Q: A phenylalanine in one of the target's loops touches both chains of this antibody Fv. The target is an SH3 type 3 domain protein from Bacillota.

Target sequence: MSRIRDLAAALREQERPLLDQYRQLVEAATTETERRLAQMMYNYQRFQLQSLELFQDRVPERFQCFGVITHDDVNVRQRPSGKSQTLTRVGRGTPVIVMAFDGFWAEVQLVGGATGYVFKDYVRCEVGG

Starting antibody: VH: QVQLQESGPGLVKPSETLSLTCTVSGFSIIGDILHWVRQAPGKGLEWLGVIFDVSYQKYNTPFTSRLTISVDTSKNQFSLKLSSVTAADTAVYYCARQDDDNTLHWGQGTLVTVSS VL: EIVLTQSPDFQSVTPKEKVTITCRASQSVGSYLHWYQQKPDQSPKLLIKHASTLESGIPSRFSGSGSGTDFTLTINSLEAEDAATYYCQQYYSSSVTFGQGTKLEIK

Here is the predicted structure of the unmutated complex.
Amino acid sequence: MSRIRDLAAALREQERPLLDQYRQLVEAATTETERRLAQMMYNYQRFQLQSLELFQDRVPERFQCFGVITHDDVNVRQRPSGKSQTLTRVGRGTPVIVMAFDGFWAEVQLVGGATGYVFKDYVRCEVGG
Amino acid sequence: QVQLQESGPGLVKPSETLSLTCTVSGFSIIGDILHWVRQAPGKGLEWLGVIFDVSYQKYNTPFTSRLTISVDTSKNQFSLKLSSVTAADTAVYYCARQDDDNTLHWGQGTLVTVSS
Amino acid sequence: EIVLTQSPDFQSVTPKEKVTITCRASQSVGSYLHWYQQKPDQSPKLLIKHASTLESGIPSRFSGSGSGTDFTLTINSLEAEDAATYYCQQYYSSSVTFGQGTKLEIK
Repeated sequence: MSRIRDLAAALREQERPLLDQYRQLVEAATTETERRLAQMMYNYQRFQLQSLELFQDRVPERFQCFGVITHDDVNVRQRPSGKSQTLTRVGRGTPVIVMAFDGFWAEVQLVGGATGYVFKDYVRCEVGG
Repeated sequence: QVQLQESGPGLVKPSETLSLTCTVSGFSIIGDILHWVRQAPGKGLEWLGVIFDVSYQKYNTPFTSRLTISVDTSKNQFSLKLSSVTAADTAVYYCARQDDDNTLHWGQGTLVTVSS
Repeated sequence: EIVLTQSPDFQSVTPKEKVTITCRASQSVGSYLHWYQQKPDQSPKLLIKHASTLESGIPSRFSGSGSGTDFTLTINSLEAEDAATYYCQQYYSSSVTFGQGTKLEIK
């Protein structure tokens, strides 16, 4: 197991309890402004935790950007076609590795190492894009 | 054999709504990427918008306030409505289906004239 | 918006000559560019897909090249039937755009 996988796994274990504390922060809010700020911080922490899991899989050499799913209930498809089989669904805020853009489709790797195609407008590059 | 056919009124009065329907035969439009494109007389091709998988729409920026693209899956049709038309909206209107190679397969086009 | 600029806008050409049409994109579109031919009162017809792949049924005198921002359509011995307007189209963005067109006429 590579050093980066070991460090990411260790970081994930250290940071996992913080997610629950951020949830408590959201629950403690007494104003809409407090709630929105706390919710934003919870969402960032969740995204980071999920992103650390990507290091447990083989990181693909084909790389376009590190990305995030921007819509709810997004189909991850077997082929770059809205008629192809849905392999799984992912929600807003899910981190992905974008391996390539092909026309209107993004070829992505998910946590767990599975790959598939997502409609390009449902993905935003966060880094490298 | 996949065929696309535009239909609708050939004459529309200024300030009214231009309404067109594209009927697709030989292929289900569910899961498809479908476009409207127009061409004013003597001018180039102008992309109007796209609808993906019956539910996602994106419009060319100048048209975002006037254009609606919608789908009727039971009739295998998709439609264009362009409100508040002027003489500048006179054009041949094409519907198009995008294939898996991302190329457009065009209908034959229908001329819509905006005139008093 | 990705702007595609074609050159020339118009060319009068002698049969059997080589014709070159260019398309320049305002930003890189990779190889995500198609070429279409349109004859009067007809819908556009695909000639070249993915910058350089000849569509099935299109004569081999047509070819495409380029990537990134600079693309070329070549007709390597013009036939009378090639008189038409030619358009490039990018599909790098889901907001599709077309070049302004290049009209070819036969002398």

How should I read the mutants?

A: Every structure and binding outcome here is computed rather than measured. Each mutant is compared with the parent sequence, the best design so far. HC and LC mark the antibody's heavy and light chains, and unmarked residues are the target's. Numbering is sequential along each chain.

Q: What do HC Gly31Asp and HC Asn102Tyr do together?

A: HC Gly31 grazes Gly82 and Lys83, while HC Asn102 brushes Asp102, Gly103 and Phe104. The mutant ranks far worse. It has no reliable modelled placement, so contacts cannot explain the drop, and neither mutation can be singled out.

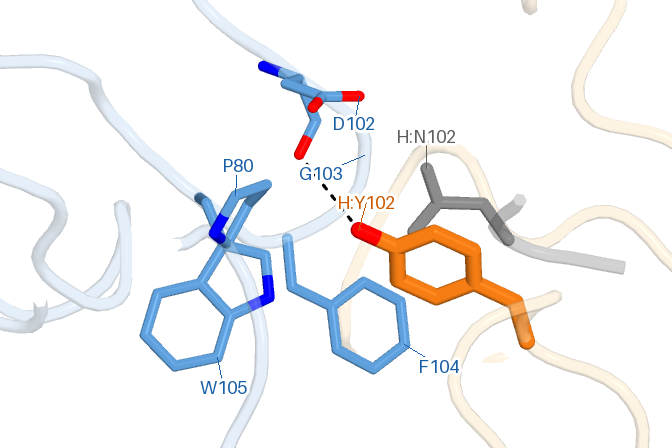
HC Asn102Tyr near Asp102, Gly103 and Phe104, with the old side chain gray, the new one orange and target residues blue. Dashes in these pictures mark polar contacts in a single prediction; the text follows the consensus of the predictions, so the two can differ.

Q: What about LC Ser94Thr?

A: The serine rests against Phe104 and hydrogen-bonds to Asp121. Predicted affinity is higher with threonine, and this becomes the parent sequence. Both contacts persist, and threonine also packs against Asp121, so its extra methyl group probably tightens the fit.

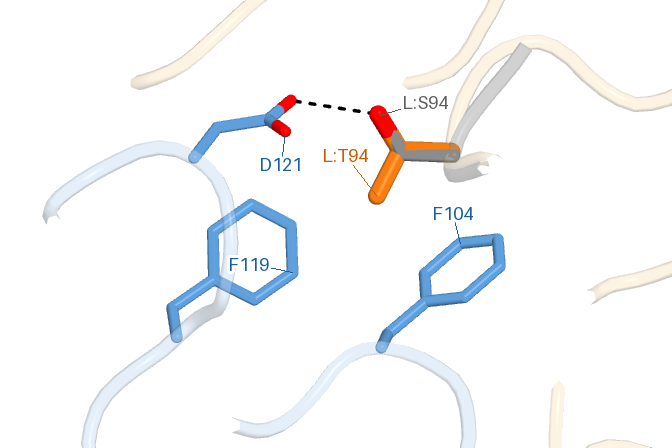
LC Ser94Thr with Phe104, Phe119 and Asp121.

Q: And HC Ser28Glu with HC Ile33Asn?

A: HC Ser28 makes a backbone hydrogen bond to Lys83, and HC Ile33 lies against Phe104 and Phe119. This is a far poorer predicted binder, with no dependable bound structure. A polar amide may suit those two rings badly, though the glutamate could also contribute.

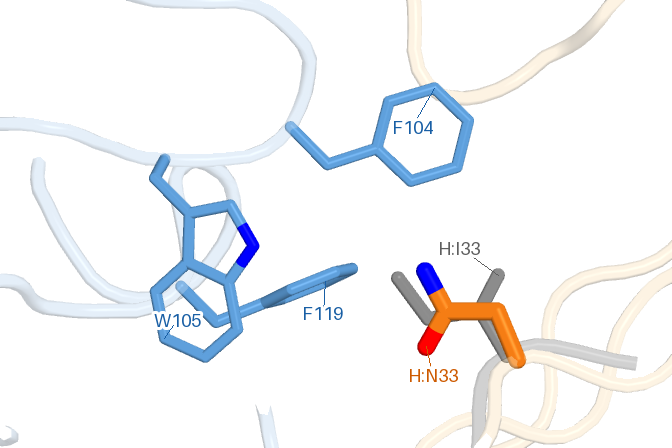
HC Ile33Asn with Phe104, Trp105 and Phe119.

Q: How does HC Tyr56Thr fare?

A: This CDR-H2 tyrosine packs against Phe119, Asp121 and Tyr122 and hydrogen-bonds to Asp121. Replacing it makes predicted affinity much lower. Threonine offers only a hydrogen bond to Tyr122, and HC Ile33 loses Phe119. Although LC Thr94 gains contacts, they apparently cannot replace the broad ring.

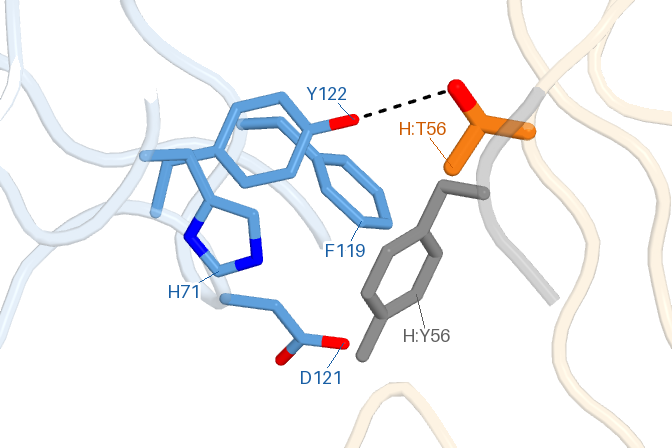
HC Tyr56Thr with Phe119, Asp121 and Tyr122.

Q: What happens with HC Asp53Gln?

A: The aspartate forms a salt bridge with Arg77. The mutant ranks worse. Neutral glutamine only skims Asn75 and Arg77, so the likely cost is a charge pair lost with nothing in exchange.

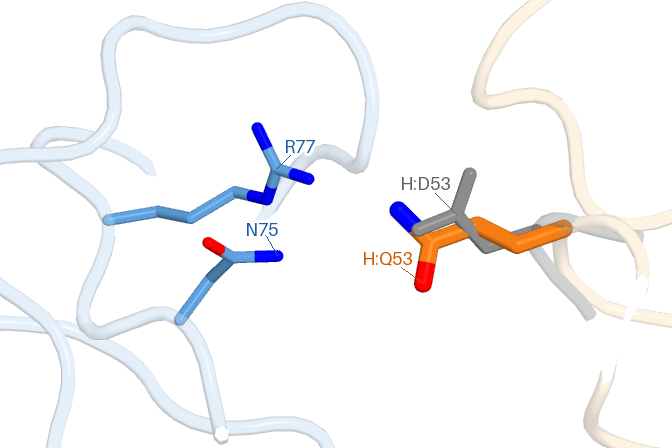
HC Asp53Gln with Asn75 and Arg77.

Q: Suppose HC Tyr56Phe comes with LC Tyr91Gly?

A: HC Tyr56 covers Phe119, Asp121 and Tyr122, while LC Tyr91 leans on Gly103. Together the mutations give a far poorer predicted binder. Phenylalanine keeps the packing without the Asp121 hydrogen bond, and glycine hardly reaches Gly103 or Phe104. Removing the LC ring may leave a gap, but this pair cannot separate the effects.

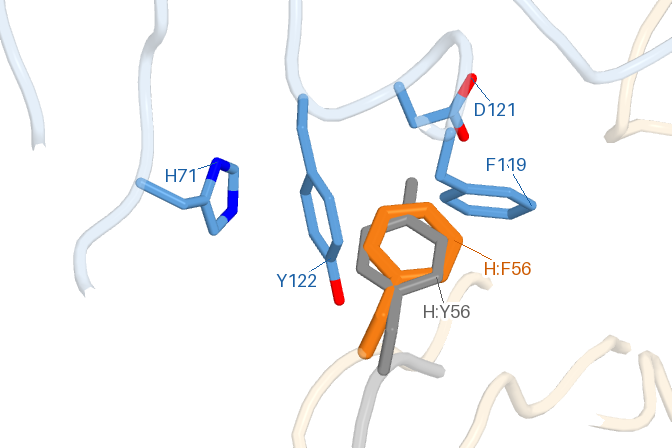
HC Tyr56Phe with His71, Phe119, Asp121 and Tyr122.

Q: What does HC Gln98Met do?

A: This CDR-H3 glutamine sits against Phe104. Methionine ranks better and joins the parent sequence. The contact partner is unchanged, but a flexible, nonpolar side chain plausibly suits the phenyl ring better than an amide does.

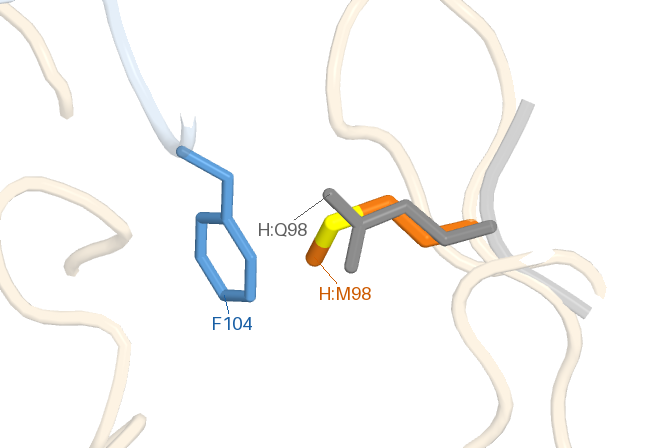
HC Gln98Met beside Phe104.

Q: And LC Tyr91Leu?

A: The tyrosine lies over Gly103. With leucine, predicted affinity is lower. It packs against Phe104 instead, while LC Val96 loses that ring and HC Asp53 loses its salt bridge. A branched side chain may fit this loop less well than a flat one.

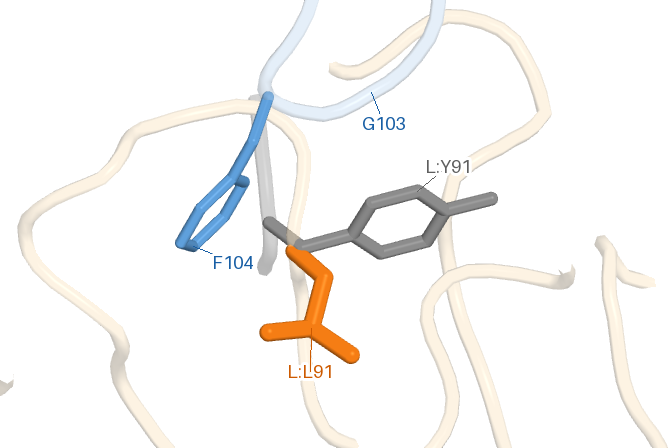
LC Tyr91Leu with Gly103 and Phe104.

Q: What if LC Tyr91Leu is paired with LC Thr94Ser?

A: In the parent sequence, the tyrosine touches Gly103, and the threonine touches Phe104 and Asp121. The pair ranks far worse and yields no trustworthy placement. The drop exceeds that for leucine alone, consistent with the threonine's methyl group helping.

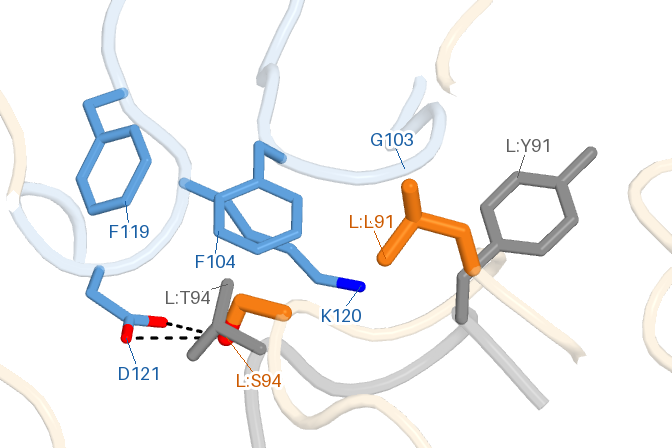
LC Tyr91Leu and LC Thr94Ser with Gly103, Phe104 and Asp121.

Q: How about HC Phe52Gly?

A: The phenylalanine nestles among Gly82, Trp105, Phe119 and Tyr122. Predicted affinity is far lower without it. Glycine makes only glancing contact with Phe119. HC Asp53 picks up contacts with the three aromatic residues, but a small charged group is presumably a poor substitute for the ring.

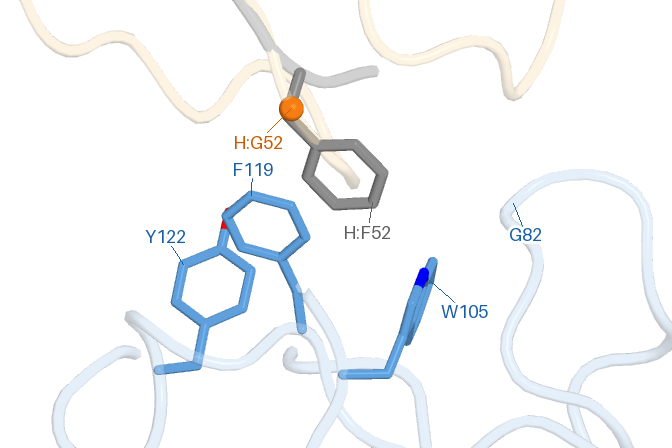
HC Phe52Gly with Gly82, Trp105, Phe119 and Tyr122.

Q: What follows from HC Ile29Ala?

A: The isoleucine only just reaches Lys83. The mutant is a poorer predicted binder. Alanine has no consistent target contact, HC Phe52 loses Tyr122, and LC Tyr32 loses its packing against Gly103. The isoleucine may act indirectly, by supporting the shape of CDR-H1.

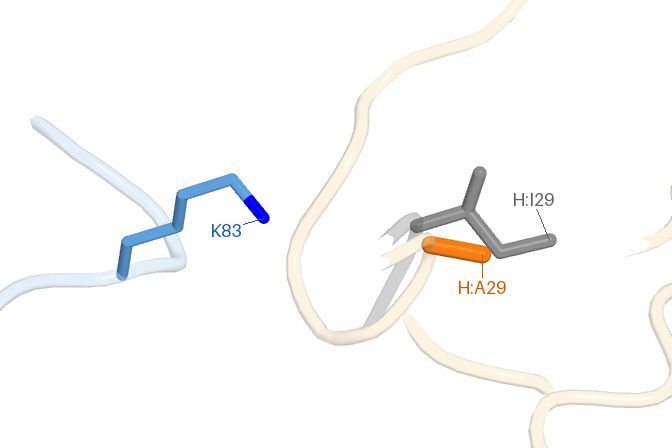
HC Ile29Ala near Lys83.

Q: And HC Gly31Ser?

A: The glycine lightly touches Gly82 and Lys83. Serine ranks worse. It packs against Gly82, but HC Phe52 loses that contact and HC Asp53 loses its bridge to Arg77. Even a small side chain here seems to crowd its neighbors.

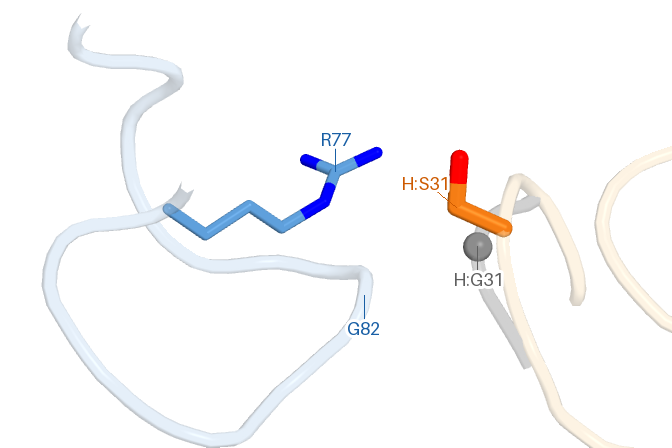
HC Gly31Ser with Arg77 and Gly82.

Q: What about HC Val54Asp with HC Asn102Gln?

A: The valine has no lasting target contact, and the asparagine grazes Asp102, Gly103 and Phe104. This mutant is a better predicted binder, so both mutations enter the parent sequence. Glutamine hydrogen-bonds to the backbone of Asp102 and Phe104 and packs against Gly103, while HC Asp54 finds no stable partner. Elsewhere, HC Ile33 gains Trp105, LC Tyr91 gains Phe104, and HC Asp53 trades its salt bridge for a hydrogen bond to Tyr122. Glutamine's longer reach is a plausible explanation, though neither mutation is isolated.

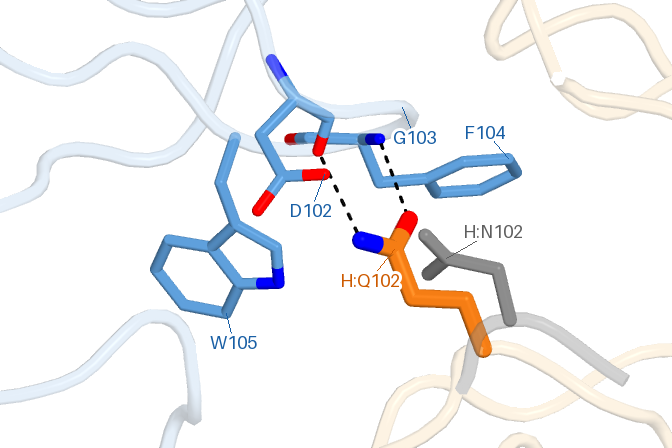
HC Asn102Gln with Asp102, Gly103, Phe104 and Trp105.

Q: How does HC Gln102Tyr compare?

A: The glutamine engages the loop from Asp102 to Phe104. Tyrosine gives lower predicted affinity. It packs against Gly103 and Phe104 and keeps the Phe104 backbone bond, but loses the one to Asp102. HC Ile33 and HC His35 also lose packing, suggesting that the ring is too bulky.

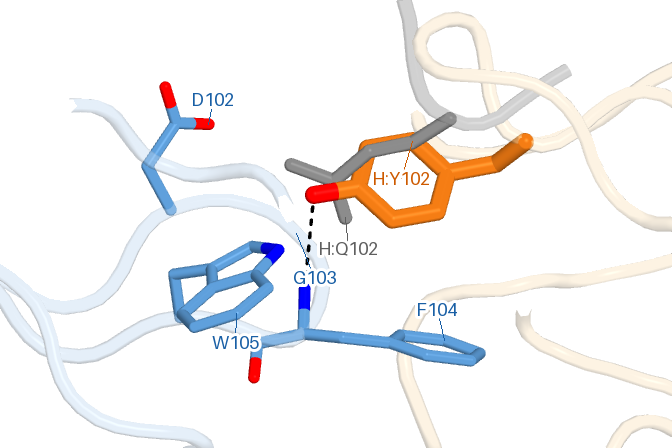
HC Gln102Tyr with Asp102, Gly103, Phe104 and Trp105.

Q: What does LC Tyr91Phe change?

A: The tyrosine now contacts both Gly103 and Phe104. The mutant ranks about the same, and the parent sequence stays. Phenylalanine keeps both contacts, although LC Tyr32 loses a hydrogen bond to Asp102. The ring appears to matter more than its hydroxyl.

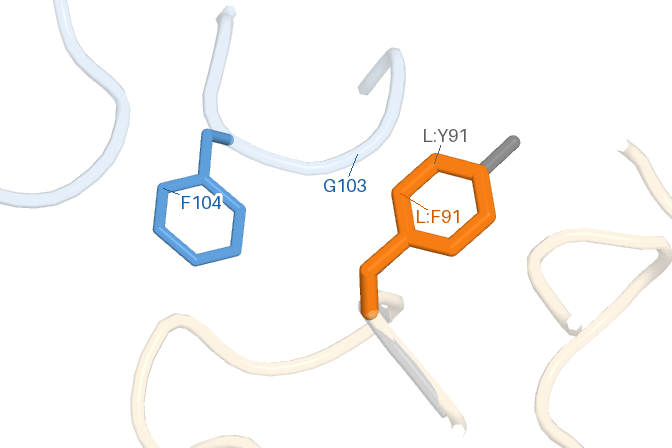
LC Tyr91Phe with Gly103 and Phe104.

Q: And HC Tyr56Phe alone?

A: The tyrosine still covers Phe119, Asp121 and Tyr122 and hydrogen-bonds to Asp121. Predicted affinity is essentially unchanged, so tyrosine is retained. The packing survives without the hydrogen bond, which looks dispensable. This points to LC Tyr91Gly as the main cost in the earlier pair, though the parent sequence differs.

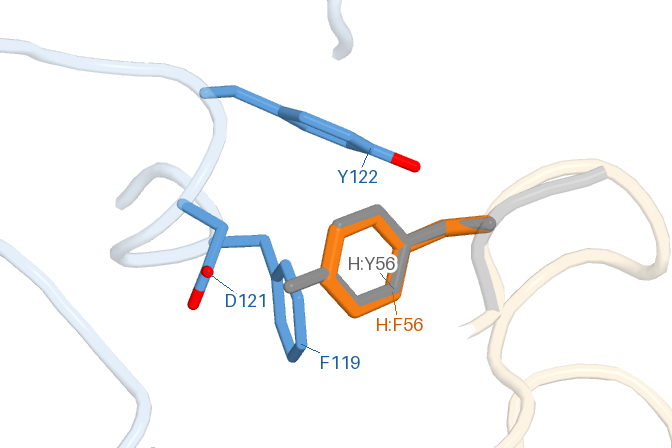
HC Tyr56Phe with Phe119, Asp121 and Tyr122.

Q: Which design ranks best overall?

A: The one carrying HC Val54Asp, HC Gln98Met, HC Asn102Gln and LC Ser94Thr. It ranks far better than the start, and its interface is predicted with moderate confidence.

Its sequence: VH: QVQLQESGPGLVKPSETLSLTCTVSGFSIIGDILHWVRQAPGKGLEWLGVIFDDSYQKYNTPFTSRLTISVDTSKNQFSLKLSSVTAADTAVYYCARMDDDQTLHWGQGTLVTVSS VL: EIVLTQSPDFQSVTPKEKVTITCRASQSVGSYLHWYQQKPDQSPKLLIKHASTLESGIPSRFSGSGSGTDFTLTINSLEAEDAATYYCQQYYSTSVTFGQGTKLEIK

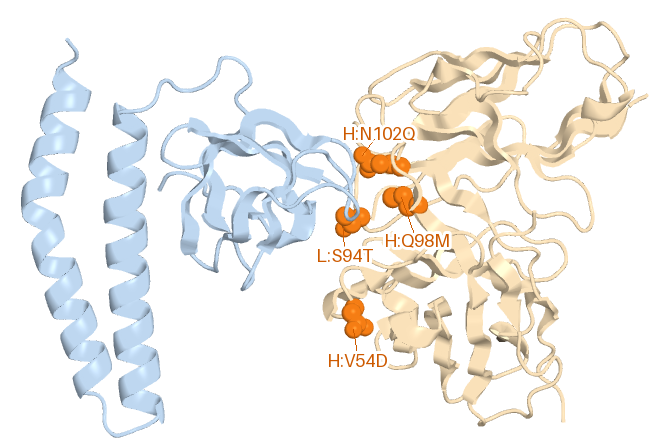
The whole final complex, with the target pale blue, the antibody pale orange and side chains that differ from the start as orange spheres.

Q: So what does this target want from a binder?

A: The predictions favor nonpolar cover for Phe104, Trp105, Phe119 and Tyr122. That means aromatic rings at HC 52, HC 56 and LC 91, methionine at HC 98 and probably isoleucine at HC 33.

Around that core, they favor well-placed polar groups: LC Thr94 and HC Lys58 at Asp121, HC Asp32 at Lys83, and HC Gln102 reaching the backbone of the Phe104 loop. At HC 53, aspartate is preferred to glutamine.

They argue against replacing the rings with smaller or branched side chains, adding bulk at HC Gly31, trimming HC Ile29 or putting tyrosine at HC 102. The hydroxyl of either HC Tyr56 or LC Tyr91 can go at little predicted cost, provided the ring stays.